Client: The target is an archaeal L-threonylcarbamoyladenylate synthase: MMLVKTTDPKSIALASEAVRKGDLIVYPTDTIYGIGADARSETAVRKVDTLKNREGKPISIVVTDMAMAEQYCVVSPLAAKYAKQLLPGPYTFVLDRKGEKIARSAAGDTIGIRIPKNDFTLTLVHQLGFPIISTSANISGKPPACDMEELDGSIRDGVAVVVDGGPCALRESSTVVDMRGNTPVVLRRGAGYARLLELQKSLL

The starting minibinder is: MLTKEEKEELRKRLDELHQYFLDNLSKYTREERIEQFEVFQEEFFEIYEELYPNYDDDDDDWDRYDPVGDLFRGVADLVFLD

Consultant: Every structure and every effect on binding discussed here is computed by a prediction model, not measured.

Client: The first candidate changes the binder with I34V, D56S and A76Y. How does it fare?

Consultant: I34 rests against target K201 and L204, D56 grazes target S173 and R188, and A76 grazes target T183 and V185. The candidate scores below the starting design, which remains the running best. Y76 lies along target T183, P184 and V185 and hydrogen-bonds to the P184 backbone, but V34 has no lasting contact and binder D58 loses its salt bridges. Those losses may outweigh the tyrosine's gains.

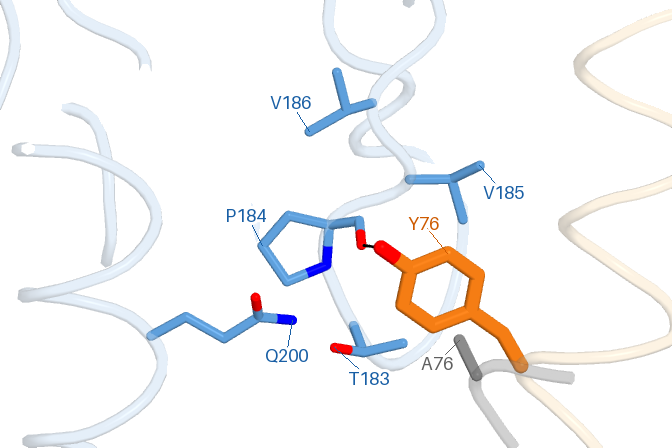
A76Y beside target T183, P184 and V185, with the old side chain gray, the new one orange and target residues blue. Each close-up shows one of several predicted models, with close polar atoms joined by dashes; a bond that most other predictions lack is treated as absent in the text.

Client: What about E42D, E46D and D77E?

Consultant: Both glutamates skim target R189, E42 also skims target Y193, and D77 brushes target N182. Predicted binding is improved, and this becomes the running best. D42 and D46 both form salt bridges with R189, D42 hydrogen-bonds to Y193, and E77 makes no stable contact. The shorter aspartates probably position their charges better, though no substitution is tested alone.

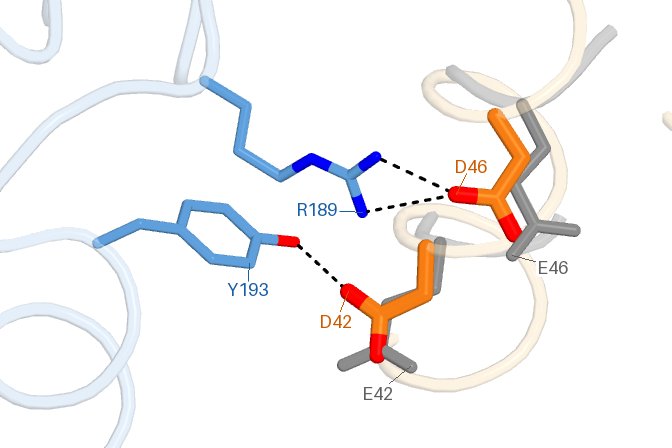
E42D and E46D with target R189 and Y193.

Client: And Q41K?

Consultant: Q41 sits against target V186 and Y193, hydrogen-bonding to the tyrosine. The candidate scores far below the running best. K41 only grazes Y193, and binder I34, F80 and L81 lose contacts too. Unlike glutamine, lysine cannot accept a hydrogen bond, and its charge probably suits this arginine- and lysine-bearing surface poorly.

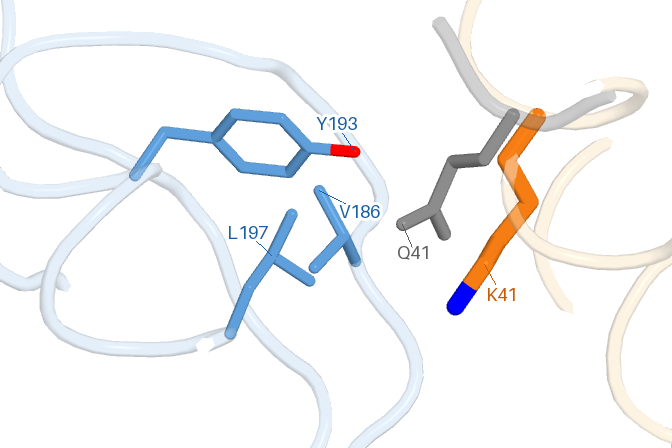
Q41K with target V186, Y193 and L197.

Client: What does F80K do?

Consultant: F80, in the binder's third helix, nestles against target T183, Q200 and L204. The substitution is predicted to diminish binding. K80 merely brushes target N182, and binder I34 and Q41 each lose some packing. A flexible, charged chain seems a poor replacement for the broad nonpolar ring.

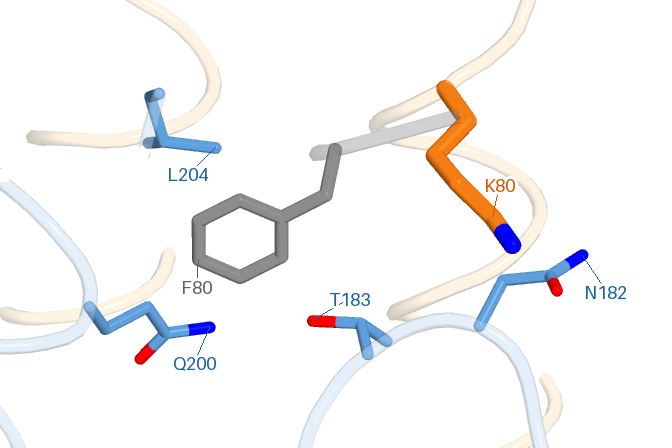
F80K with target N182, T183, Q200 and L204.

Client: How about V68L?

Consultant: V68, in the same helix, touches target L187. Predicted binding is reduced. Leucine keeps that contact, but in the binder's acidic loop, D56 loses its bonds to target K52 and S136, and D59 its bond to target S140. The different shape may shift the loop; the local contact alone doesn't explain the result.

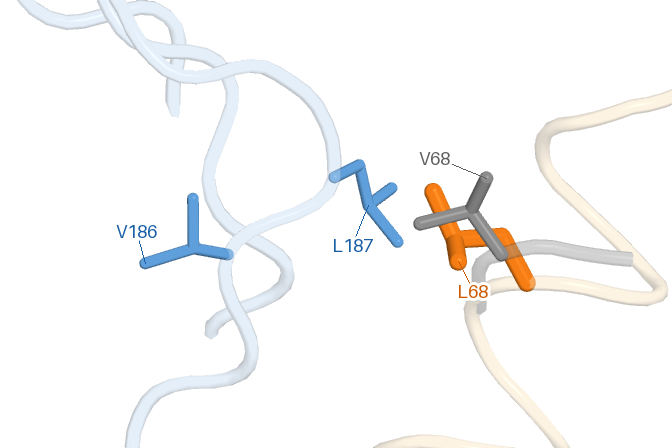
V68L beside target V186 and L187.

Client: Suppose F45D, N54W and R73H come together?

Consultant: F45 covers the target stretch from V186 to R189. N54 meets target R188 and hydrogen-bonds to the R189 backbone, while R73 forms a salt bridge with target D178, near the like-charged R180. The trio is predicted to destabilize the complex greatly, and no reliable binding arrangement emerges. Losing the ring's broad coverage is a plausible cause, but all three substitutions replace interacting residues.

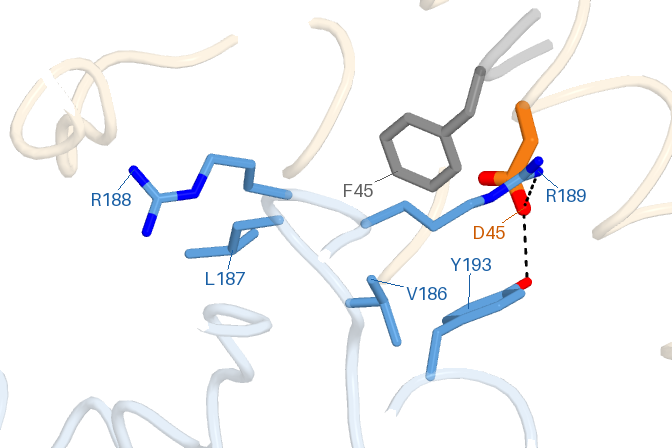
F45D with target V186 through R189 and Y193.

Client: What of Q41L, F45Y and F72Y?

Consultant: Q41 holds target V186 and Y193, F45 spans target V186 to R189, and F72 lightly touches target V185 and V186. This candidate falls far below the running best, and the binder cannot be placed with confidence. Leucine cannot make glutamine's hydrogen bond, and the added hydroxyls may be hard to bury, but these effects can't be separated.

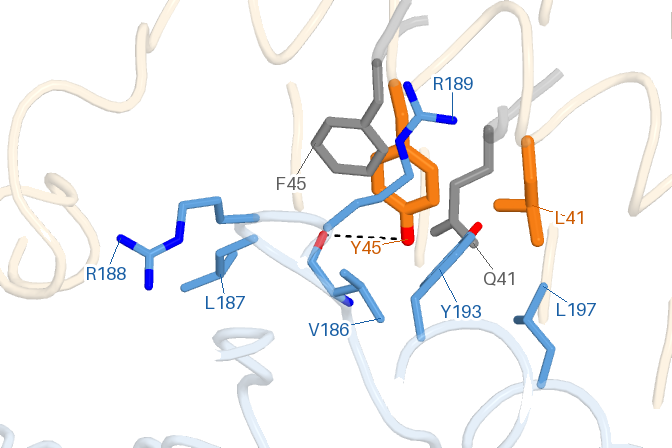
F45Y and Q41L with target V186 through R189, Y193 and L197.

Client: And Q41M, R73Q and F80T?

Consultant: Q41 hydrogen-bonds to target Y193, R73 pairs with target D178, and F80 lies against target T183, Q200 and L204. Predicted binding is sharply reduced. M41 touches target L197 instead, Q73 only skims target T183 and V185, and T80 keeps just L204. Giving up polar bonds and aromatic packing together probably loosens both helices.

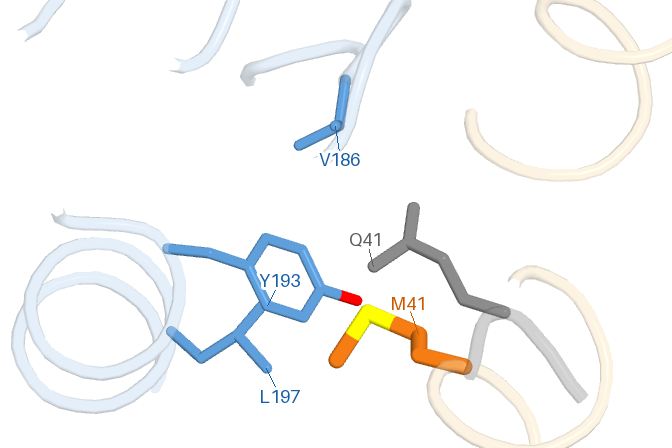
Q41M with target V186, Y193 and L197.

Client: How do I34L, Y65F and V68I compare?

Consultant: I34 contacts target K201 and L204, Y65 leans on target R188, and V68 meets target L187. The candidate scores below the running best. L34 retains only L204, F65 has no persistent partner, and I68 just grazes target V186 and L187. Even these conservative swaps thin the packing, suggesting that shape matters as well as hydrophobicity.

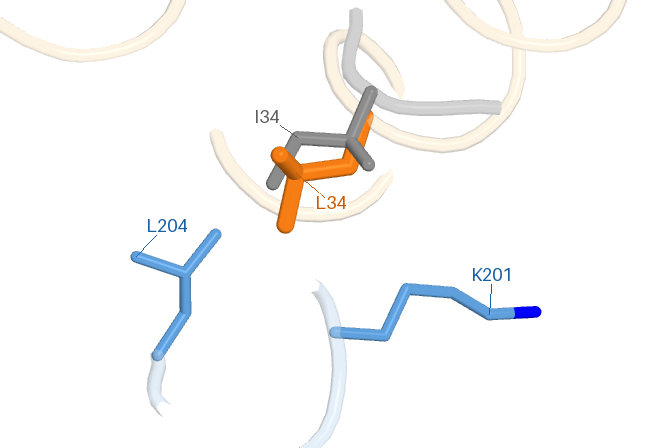
I34L with target K201 and L204.

Client: What happens with V68A?

Consultant: Valine's partner here is target L187. The substitution is predicted to destabilize the complex. Alanine appears too short to reach L187, and binder D59 loses its hydrogen bond to target S140. With leucine also scoring lower, valine looks like the fitting size.

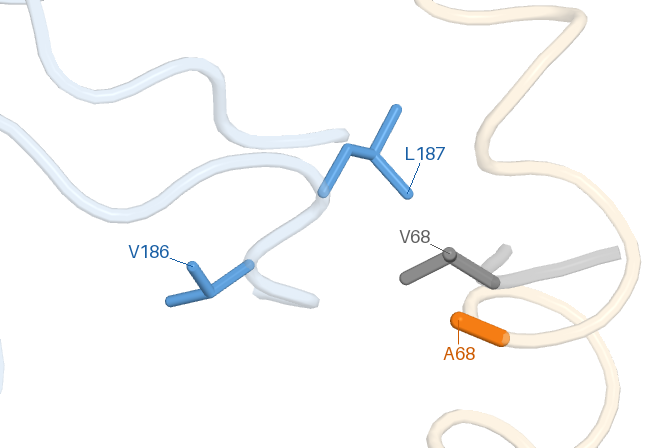
V68A beside target V186 and L187.

Client: Next come D46P, E49D and F80H. What is predicted?

Consultant: D46 and E49 both form salt bridges with target R189, and F80 sits against target T183, Q200 and L204. The set is predicted to diminish binding severely, leaving no dependable model of the complex. Proline removes a charge and can distort the helix, D49 has less reach, and histidine is more polar than phenylalanine. Any of these could contribute.

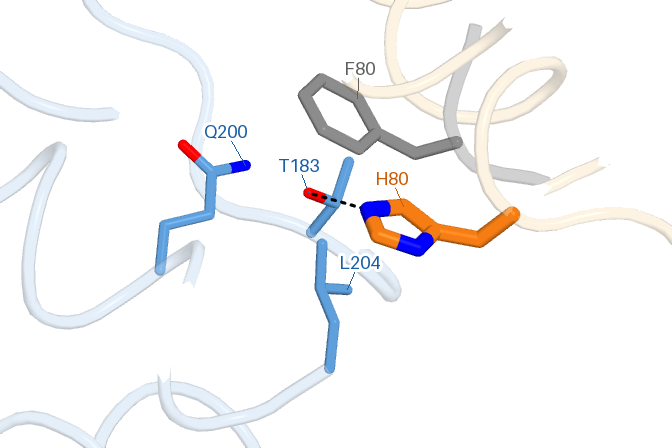
F80H with target T183, Q200 and L204.

Client: What about R30K, F45D and D57E?

Consultant: R30 brushes target L204, F45 covers target V186 to R189, and D57 has no regular partner in this design. The candidate scores far below the running best, with the binder's position uncertain. F45D is the likeliest cause, since the other two residues do little here and its earlier appearance ends similarly, but it is never isolated.

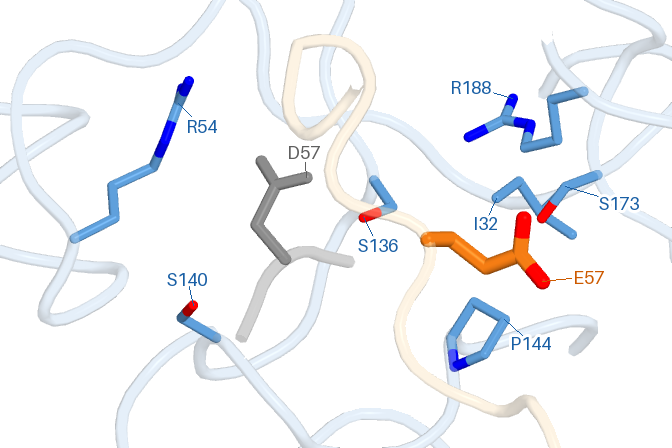
D57E, laid onto the earlier design's pose, among target I32, R54, S136, S140 and R188.

Client: And D42V, V68Y and A76I?

Consultant: D42 bonds to target R189 and Y193, V68 touches target L187, and A76 skims target T183 and V185. Predicted binding is greatly reduced. I76 makes fuller contact with T183 and V185, but V42 only grazes R189 and Y68 finds no stable partner. The added packing apparently cannot offset the losses.

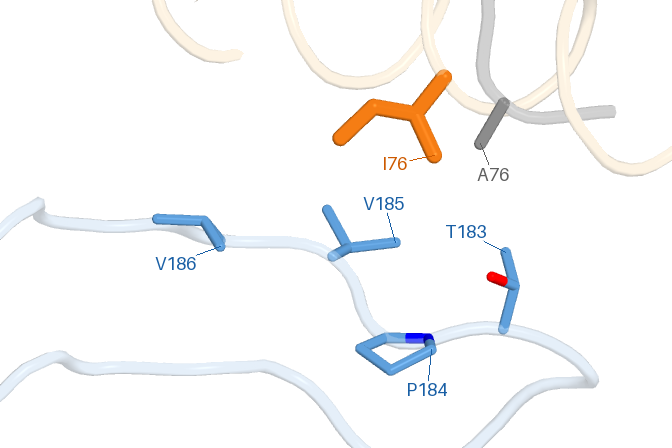
I76 from the A76I substitution beside target T183 through V186.

Client: What does Y65Q do?

Consultant: Y65, in the binder's loop, leans on target R188. The substitution is predicted to boost binding, and it joins the running best. Q65 has no lasting target contact, but binder D57 gains a salt bridge with target K52 and hydrogen bonds to target T135 and S136. Meanwhile, binder D56 loses K52, D42 loses its bridge to target R189, and F45 loses R188. The benefit seems indirect, perhaps from the loop settling differently without the ring.

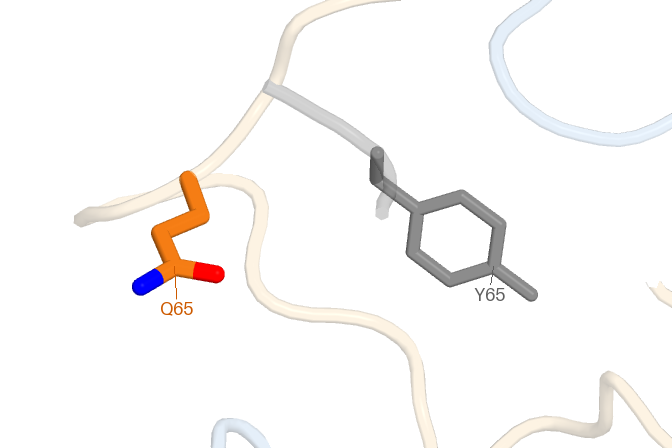
Y65Q, with the old binder laid onto the new pose and no target residue near enough to draw.

Client: How does A76Y fare by itself on this design?

Consultant: A76 lightly touches target T183 and V185. The candidate lands far below the running best. Y76 contacts only T183, and binder D57 trades target K52, T135 and S136 for a salt bridge with R188. Bulk at 76 may shift the binder's seating, consistent with the earlier tyrosine and isoleucine candidates.

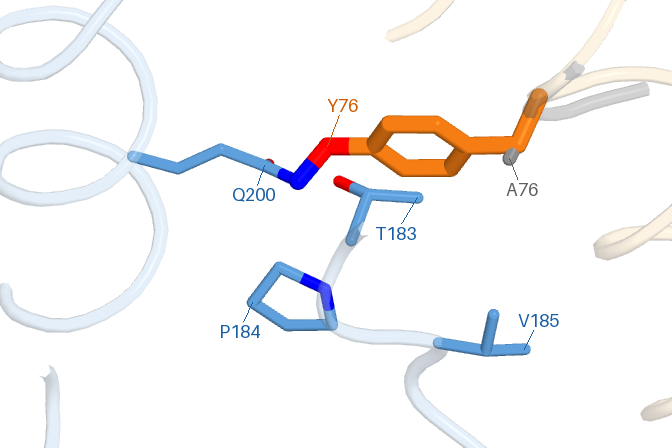
A76Y with target T183, P184, V185 and Q200.

Client: What about D56S, D57N and R64E?

Consultant: D56 skims target N138, G141, K142 and R188. D57 bonds to target K52, T135 and S136, and R64 grazes target G56 and K57. Together they are predicted to destabilize the complex. S56 makes a backbone hydrogen bond with target S173, N57 moves to target K142 and P144, and E64 hydrogen-bonds to target T110. Binder D58 gains other bonds but loses target R54. Neutralizing two aspartates probably weakens the loop's hold on this basic patch.

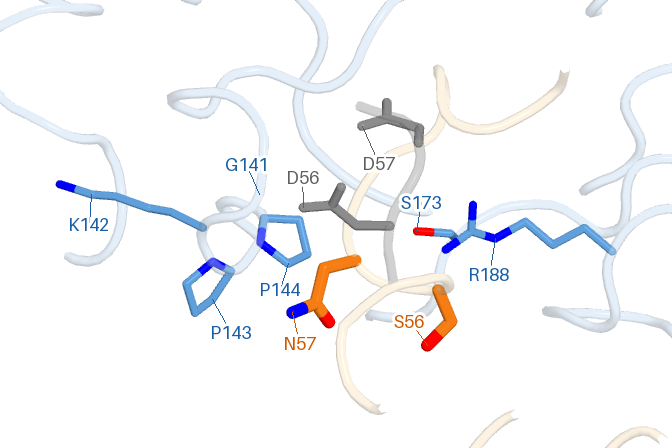
D57N and D56S, with the old binder laid onto the new pose, near target G141 through P144, S173 and R188.

Client: And D63S, D66E and E77D?

Consultant: D63 hydrogen-bonds to the target backbone from G108 to T110 and to the T110 side chain. D66 brushes target L187, and E77 has no consistent partner. Predicted binding is reduced. Neither S63 nor E66 holds a contact, D77 just skims target N182 and T183, and binder D57 loses its bonds to target K52, T135 and S136. Serine likely cannot replace a carboxylate cradled by backbone amides, though the other substitutions may matter.

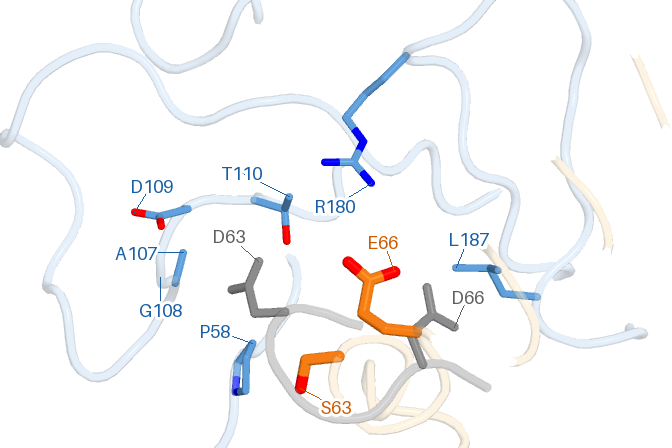
D63S and D66E with target P58, A107 through T110, R180 and L187.

Client: What does F80K do now that Q65 is present?

Consultant: F80 still rests against target T183, Q200 and L204. The substitution is predicted to diminish binding markedly. K80 again only brushes target N182. Despite some gains elsewhere, binder I34 and E38 lose packing with target K201, and Q41 with target Y193. The ring probably steadies the neighboring helix's contacts as well as its own.

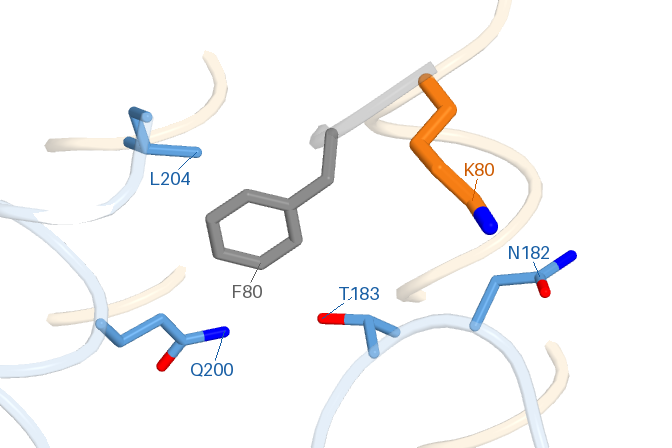
F80K among target N182, T183, Q200 and L204.

Client: Which design is best overall?

Consultant: The one carrying E42D, E46D, Y65Q and D77E, which scores far above the start and has a confidently predicted interface: MLTKEEKEELRKRLDELHQYFLDNLSKYTREERIEQFEVFQDEFFDIYEELYPNYDDDDDDWDRQDPVGDLFRGVAELVFLD

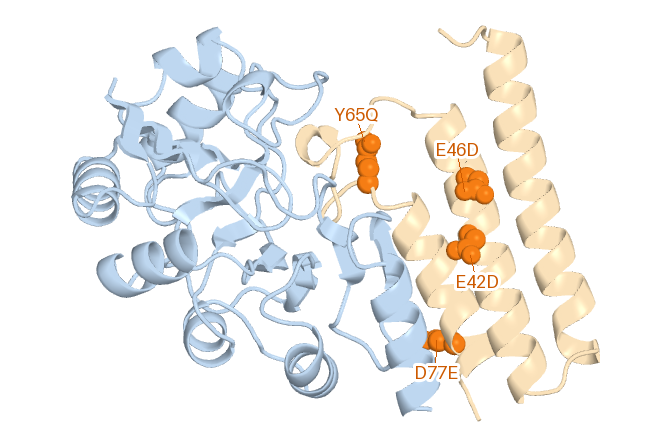
The final complex, with the target pale blue, the binder pale orange and side chains differing from the start as orange spheres.

Client: So what does this target want from a binder?

Consultant: The predictions favor nonpolar packing surrounded by well-placed acids. On the binder's helices, that means F45 over target V186, L187 and R189, F80 and I34 around target L204, and a modest valine at 68 against target L187. Target Y193 suits hydrogen-bonding partners at Q41 and D42, and target R189 suits acids at 46 and 49.

In the loop, they favor aspartates at 57 and 58 for target K52 and R54, and at 63 for the target backbone around G108 to T110. Glutamine is preferred to tyrosine at 65. Binder W62 against target P58, V94 and V176, and R73 paired with target D178, persist from the start, though W62 is never varied and R73 never alone.

They disfavor lysine at 41 or 80, bulk at 76 and resizing V68. Replacing F45 or neutralizing the loop's aspartates also looks unfavorable, although that evidence comes only from combined substitutions.